# Side-chain swaps in a minibinder for a cyanobacterial transposase domain

The target is the transposase helix-turn-helix domain-containing protein from Cyanophyceae.

Target sequence: MTSPLERIESHPQEAKRLIGIRYEDFISLVMLAEQRHIEKQAEIEKNKIRLIAPGGGRSAEMTVKQGICLCLVYLRQKPTFEILGLLFSVSRNKANKTFNYWVEILP

Starting binder: SMSEEEKRALEAKVGRIMFNVFARMMRVLAAKRRRGPGGTSEEEREEDERLMRPALRQSRRLAAPLYELTGSSRYQRAFRRLLRAL

Predicted starting complex, target first:
Amino acid sequence: MTSPLERIESHPQEAKRLIGIRYEDFISLVMLAEQRHIEKQAEIEKNKIRLIAPGGGRSAEMTVKQGICLCLVYLRQKPTFEILGLLFSVSRNKANKTFNYWVEILP
Amino acid sequence: SMSEEEKRALEAKVGRIMFNVFARMMRVLAAKRRRGPGGTSEEEREEDERLMRPALRQSRRLAAPLYELTGSSRYQRAFRRLLRAL
């Protein structure tokens, strides 16, 4: 089953219709999102050292590109989080948490 | 690694992209609100209202820095027009 990210990478001309922005603009957004994600994760690690063990292994479950694509699909199409999870092969709860993470970090 | 000029240009470009994304969503939700509840569930309406809050917050947060990055007040004016439509 082809994910929305796989679709727009093989057919970039469909990006505007599917995720609401042109593919080249999506790539620019991902570049900034990667920078902000690194900064956010570094901040979390600094604060966790004092009290709590790191939540190891979770940082790579979805790529930044996949997470941004998920967020844009939600904003463009407003599927249920169940459908969004099916499209990206994650649970409903994971889709919801991914959207909330990125909507707060995006400019 | 990117120069400071390149970082600033990327931030301005992405800021414009995201402002337009949230502005479109606000226009869609505002039009939906004007049509009334016709066939939509209360849960759907509540979800739409929950989504409106972050859309407003992000649009407001983007408008001022976009003036600083681009030299244009068009995004601040666009945001004020969106608020009046709500």

All structures and binding changes here are computed predictions, not measurements.

## Trial 1: M2L and I17W

How do M2L and I17W, in the binder's first helix, look for binding? Poor; predicted binding falls far below that of the starting design, which remains the reference.

Binder M2 only grazes target M31, while I17 rests against target I21 and D25. The variant cannot be placed reliably on the target. Tryptophan may be too bulky here, but the two swaps are not tested separately.

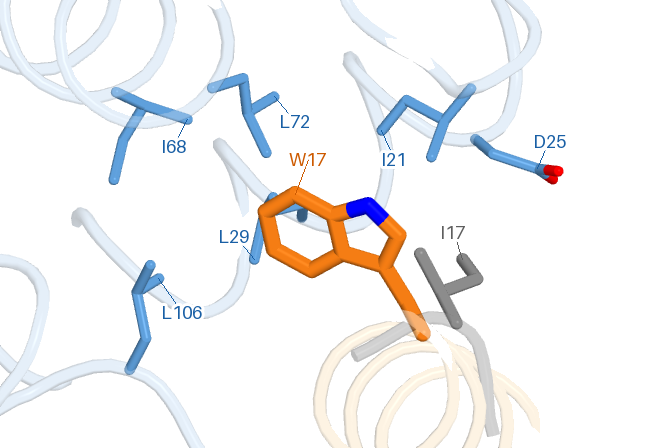
I17W overlaid on the earlier pose, with the old side chain gray, the new one orange, and target residues including I21, D25 and L29 blue. Dashes in these pictures mark polar contacts in a single prediction; the text goes by what most predictions agree on, which may be fewer bonds.

## Trial 2: F22H and E47D

Would F22H in helix 1 and E47D in helix 2 disrupt binding? No, predicted binding looks undisturbed, and the reference stays.

Histidine trades phenylalanine's packing against target L75 and V103 for a hydrogen bond to the target's P107 backbone. The shorter aspartate loses the hydrogen bond to target Y74, and binder Q58 releases the target's V103 backbone. The new bond may offset these losses.

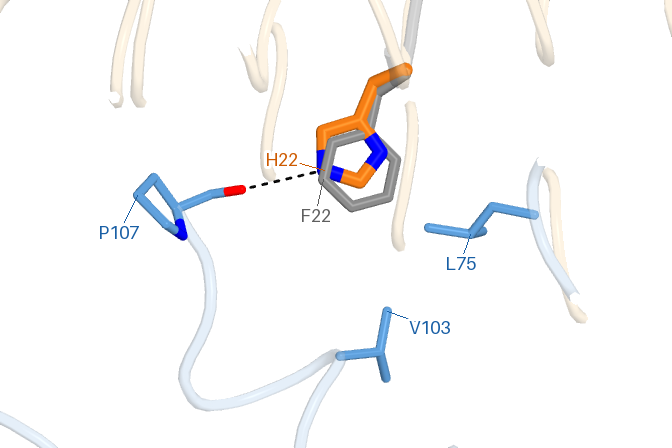
F22H with target L75, V103 and P107.

## Trial 3: K13I

Is K13I, in helix 1, predicted to improve on the reference? No, it is a large step backward.

Lysine lies against target S28 and hydrogen-bonds to it. With isoleucine, no dependable binding arrangement emerges. This spot may suit a long, polar side chain better than a branched, oily one.

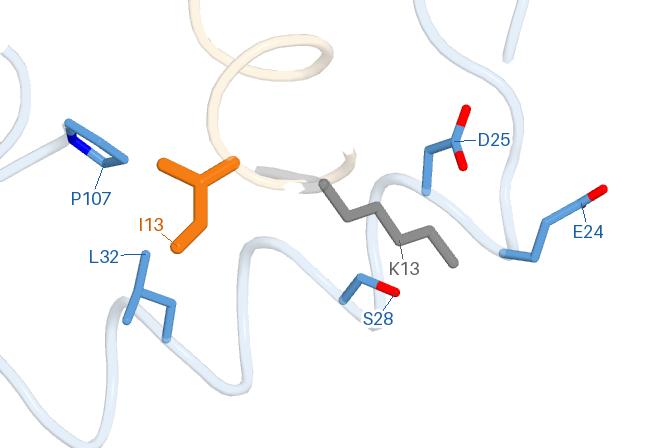
K13I overlaid on the earlier pose, near target E24, D25 and S28.

## Trial 4: M2Y

How does M2Y, at the start of helix 1, look? Unremarkable, with predicted binding about the same, so it is not kept.

Tyrosine settles against target M31, which methionine only brushes, but binder L10 loses its own contact with M31. One contact seems simply to replace another.

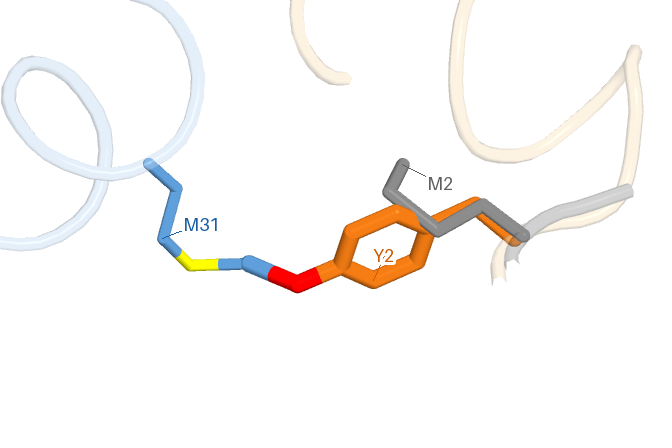
M2Y beside target M31.

## Trial 5: P65K

Would P65K, in helix 2, disrupt binding? No, it greatly enhances predicted binding and becomes the reference.

Proline makes no lasting contact, and lysine only skims target P107, yet the binder shifts. Its M2, K7 and L10 gain contacts with target S28, L32 and D25 respectively, while L10 leaves target M31 and K13 leaves target S28. Proline lacks the backbone hydrogen that helices use for bonding, so the gain may come from a better-formed helix.

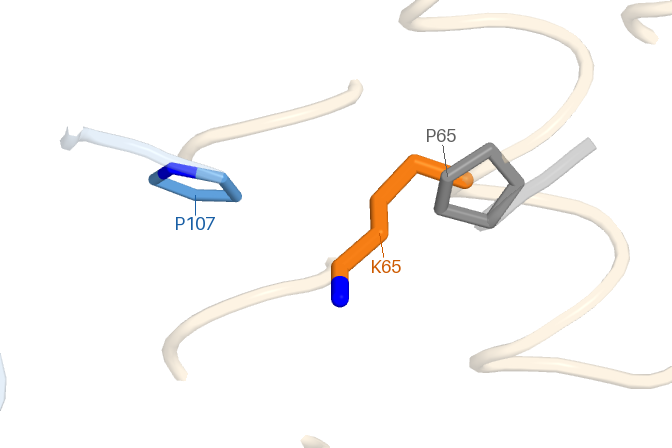
P65K near target P107, with the old binder overlaid on the new pose.

## Trial 6: V14W

Is V14W, in helix 1, expected to beat the reference? No, the two are roughly equal, and valine stays.

Valine touches target L29 and P107; tryptophan also reaches D25, S28 and L32. The binder moves, bringing its R24 against target R76 but undoing the recent contacts of M2, K7 and L10. The larger side chain appears to redistribute packing with no net benefit.

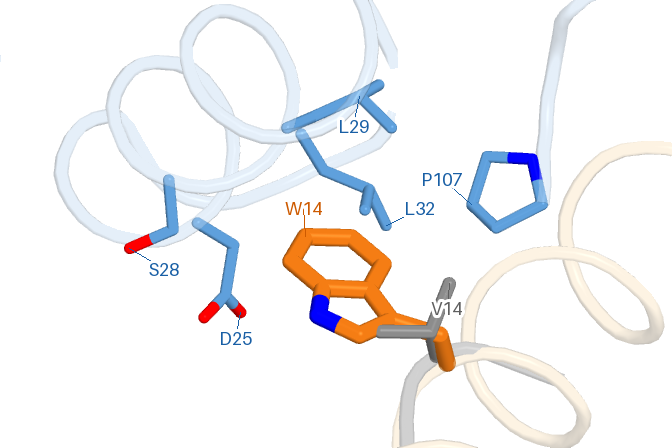
V14W with target D25, S28, L29, L32 and P107, the old binder overlaid on the new pose.

## Trial 7: M2E and K65R

How do M2E in helix 1 and K65R in helix 2 look? Promising: predicted binding improves greatly, and both enter the reference.

Neither new residue holds a steady contact, whereas methionine lay against target S28 and lysine grazed P107. The binder shifts so that V14 gains target S28 and L32, and I17 gains target I21, while binder K7 and L10 give up some packing. The benefit seems indirect, and this pair alone cannot show which swap supplies it.

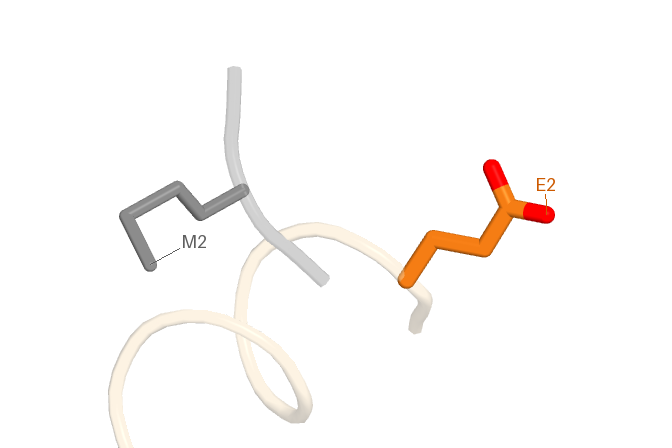
M2E with the old binder overlaid on the new pose and no target residue near enough to draw.

## Trial 8: R61E

Would R61E, in helix 2, disrupt binding? Yes, predicted binding is severely disrupted.

Arginine hydrogen-bonds to the target's L106 backbone, despite lying near the positive target R36. Glutamate might seem a better charge match, but it finds no steady partner and cannot donate that bond. The binder shifts, its F22 leaving target L75 and V103 and its M25 leaving target K78. The backbone bond may help hold the binder in place.

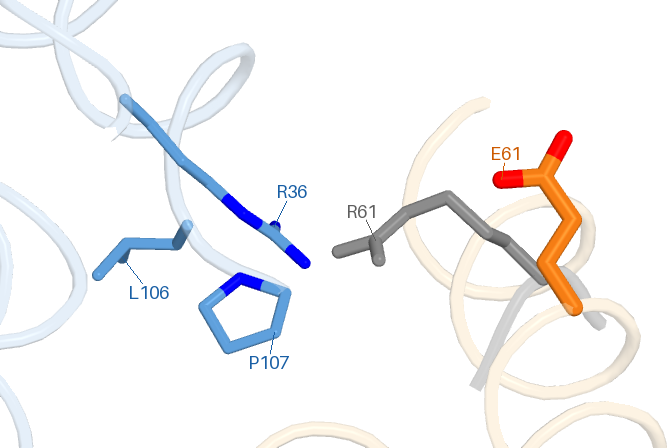
R61E with target R36, L106 and P107.

## Trial 9: P54L

Is P54L, in helix 2, a predicted improvement? No, it is roughly level with the reference and is not kept.

Leucine retains proline's contact with target V103 and adds F99. Elsewhere, binder E11 gains a salt bridge to target R36, while binder K13 loses one to target D25. These changes may cancel; removing a helical proline does not always help.

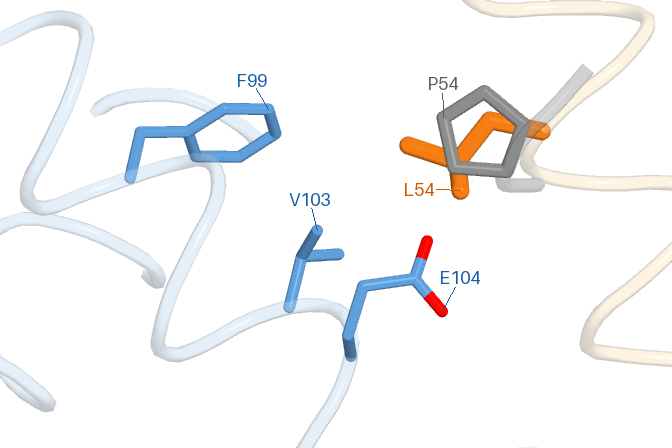
P54L with target F99, V103 and E104.

## Trial 10: R65K

How does R65K, in helix 2, look? Unremarkable, with modelled binding essentially unchanged, so arginine stays.

Arginine has no steady partner, while lysine sits near the like-charged target R36, and binder Q58 loses its bond to the target's V103 backbone. Since either residue serves, trial 7's gain probably owes more to M2E.

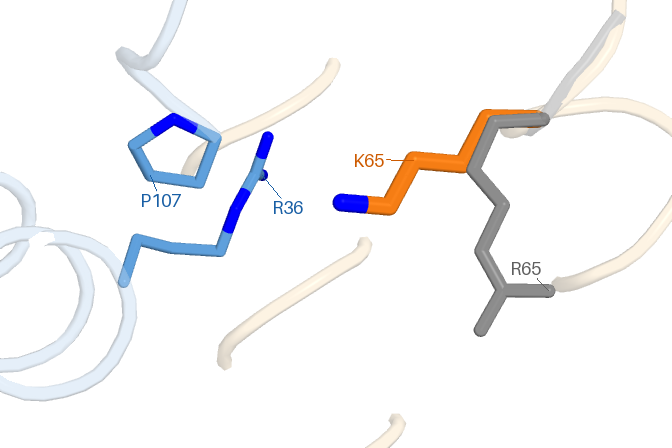
R65K with target R36 and P107.

## Trial 11: E2M

Would E2M, restoring methionine to the start of helix 1, disrupt binding? Yes, predicted binding weakens, and glutamate stays.

Unlike glutamate, methionine rests on target S28. The binder shifts, restoring packing by K7 and L10 while V14 loses target S28 and L32, and I17 loses target I21. An oily residue here may draw the helix into a less favorable position.

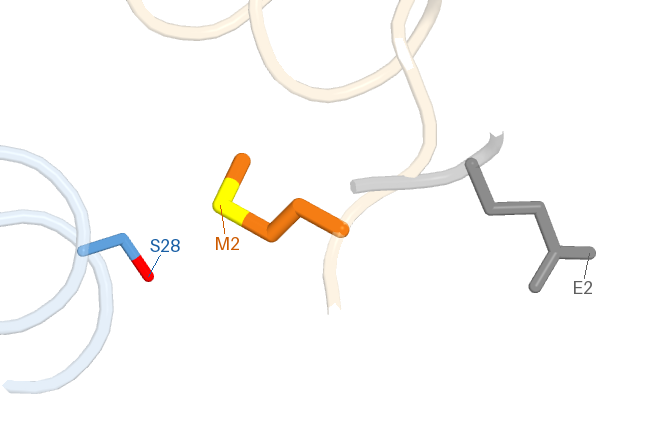
E2M beside target S28, with the old binder overlaid on the new pose.

## Trial 12: I17E

Is I17E, in helix 1, predicted to improve on the reference? No, it is a long step backward.

Isoleucine fits against target I21 and D25, whereas the variant has no trustworthy placement. A negative charge probably suits neither the oily I21 nor the acidic D25.

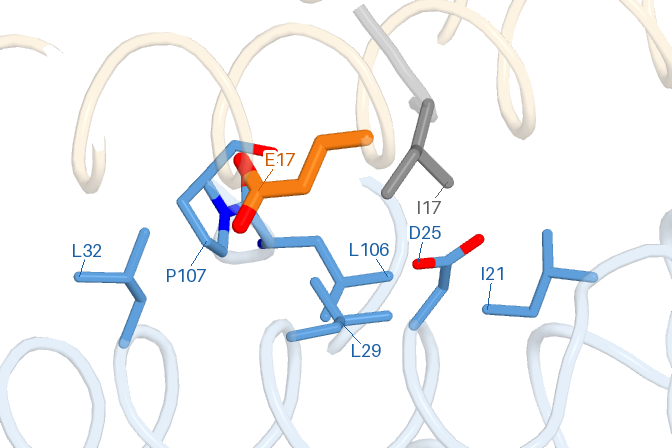
I17E overlaid on the earlier pose, near target I21, D25 and L29.

## Trial 13: P54L and R65K

How do P54L and R65K look together in helix 2? Unremarkable: predicted binding holds level, and the reference stands.

Leucine again adds target F99 to the V103 contact, and lysine approaches target R36 where arginine had no partner. Binder E11 pairs with R36, but binder V14 loses target S28 and P107. Each swap is neutral alone, and so is the pair.

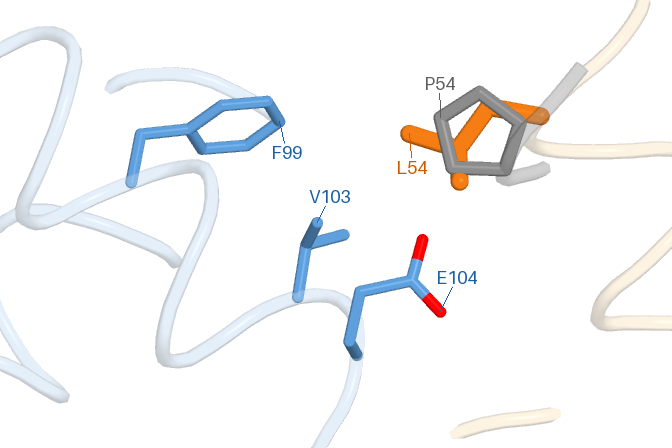
P54L in the double variant, with target F99, V103 and E104.

## Trial 14: L51V and R57E

Would L51V and R57E, both in helix 2, disrupt binding? Yes, predicted binding declines, and neither is kept.

Leucine spans target Y74, K78 and F99, while the shorter valine reaches only Y74. Reversing the charge at binder position 57 removes its salt bridge to target E104. Either loss could explain the decline.

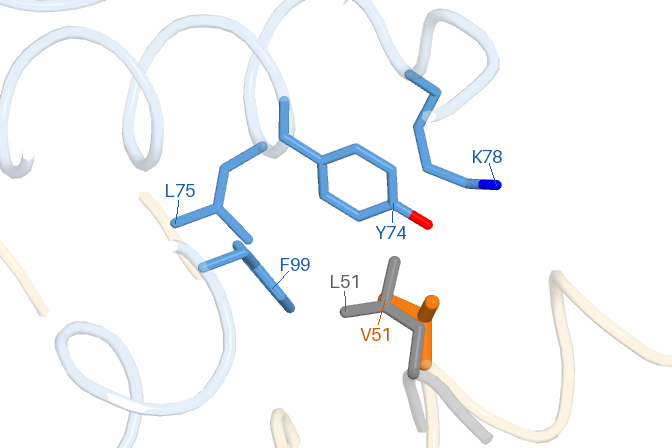
L51V with target Y74, L75, K78 and F99.

## Trial 15: P54E

Is P54E, in helix 2, expected to improve on the reference? No, it is a step backward.

Proline sits against target V103, which glutamate hardly reaches. Binder Q58 also loses its hydrogen bond to target E104. Since leucine is tolerated, this position seems to prefer a nonpolar residue, and the nearby E104 may repel an acid.

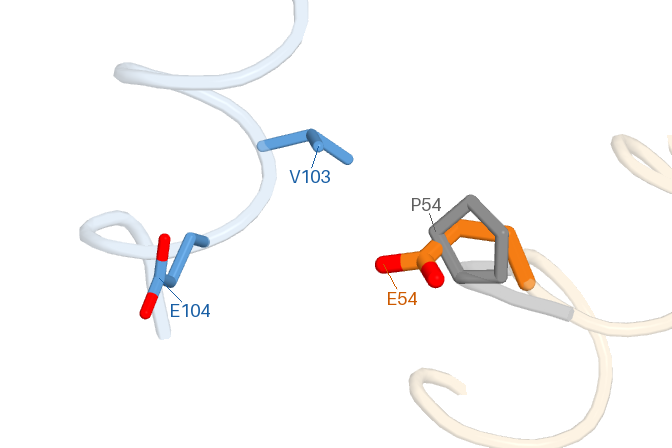
P54E with target V103 and E104.

## Trial 16: E2M and P54L

How do E2M in helix 1 and P54L in helix 2 look? Unremarkable, with computed binding about the same, so the reference stays.

Methionine, replacing the unengaged glutamate, now just brushes target Q35 instead of resting on S28. Leucine covers target F99 as well as V103. P54L appears to offset the cost of E2M, suggesting that methionine's effect depends on how the binder sits.

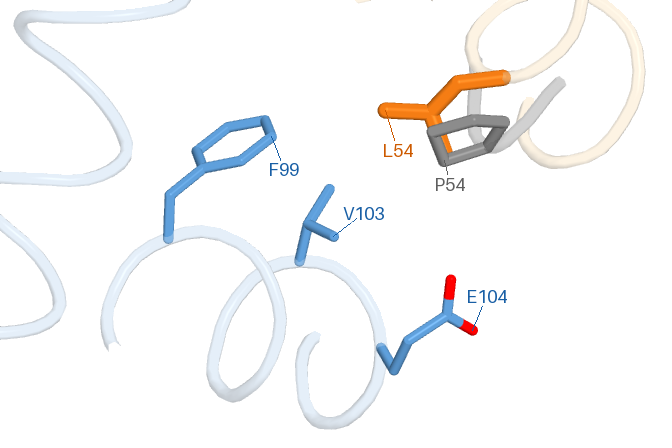
P54L beside target F99, V103 and E104.

## Trial 17: L10N and R24M

Would L10N and R24M, both in helix 1, disrupt binding? Yes, predicted binding drops sharply.

In the reference, L10 leans on target L32, and R24 lies along target R76 despite their shared charge. The variant yields no reliable arrangement. Polar asparagine may spoil the leucine-to-leucine contact, but the effect of R24M cannot be separated out.

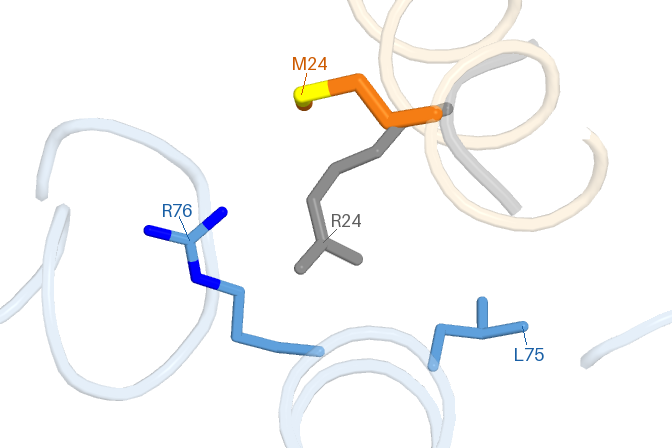
R24M overlaid on the earlier pose, with target L75 and R76.

## Trial 18: D48Y and R61W

Are D48Y and R61W, both in helix 2, a predicted improvement? No, they are a large step backward.

Tyrosine forfeits aspartate's salt bridge to target K78 and finds no steady contact. Tryptophan rests on target P107 but loses arginine's bond to the L106 backbone. As with R61E, binder F22 leaves target V103. Aromatic bulk seems a poor substitute for these polar links, though either swap could be responsible.

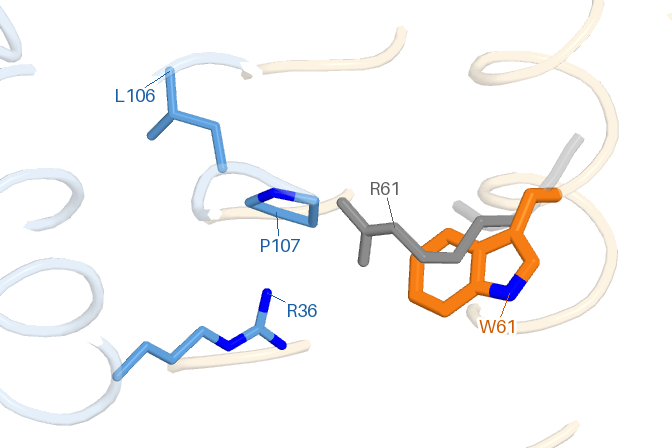
R61W with target R36, L106 and P107.

## What this target wants from a binder

The best design is that of trial 7. It differs from the start by M2E and P65R and is predicted to bind far better, with a confidently modelled interface.

Final binder: SESEEEKRALEAKVGRIMFNVFARMMRVLAAKRRRGPGGTSEEEREEDERLMRPALRQSRRLAARLYELTGSSRYQRAFRRLLRAL

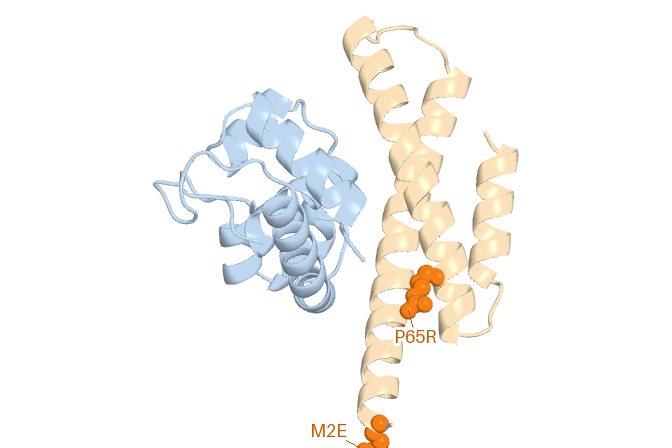
The final complex, with the target pale blue, the binder pale orange and side chains that differ from the start as orange spheres.

The predictions favor a nonpolar face on helix 1. Binder L10, V14, I17 and M18 cover target I21, L29 and L32, while binder V21, F22 and M25 gather around target L75. Beside them, a long, positive side chain at position 13 suits target D25 and S28.

On helix 2, the favored design places an acid at 48 for target K78, a base at 57 for target E104, and arginine at 61 for the target's L106 backbone. Leucine at 51 and proline or leucine at 54 meet the patch formed by target Y74, F99 and V103. The evidence for binder positions 10, 48, 51 and 57 comes only from paired swaps, and 18, 21 and 25 are untested.

The large predicted gains come from positions with little direct contact: lysine or arginine instead of proline at 65, and glutamate at 2. The predictions argue against acids at binder positions 17, 54 and 61 and isoleucine at 13, and they give no reward for extra bulk alone at 2, 14 or 54.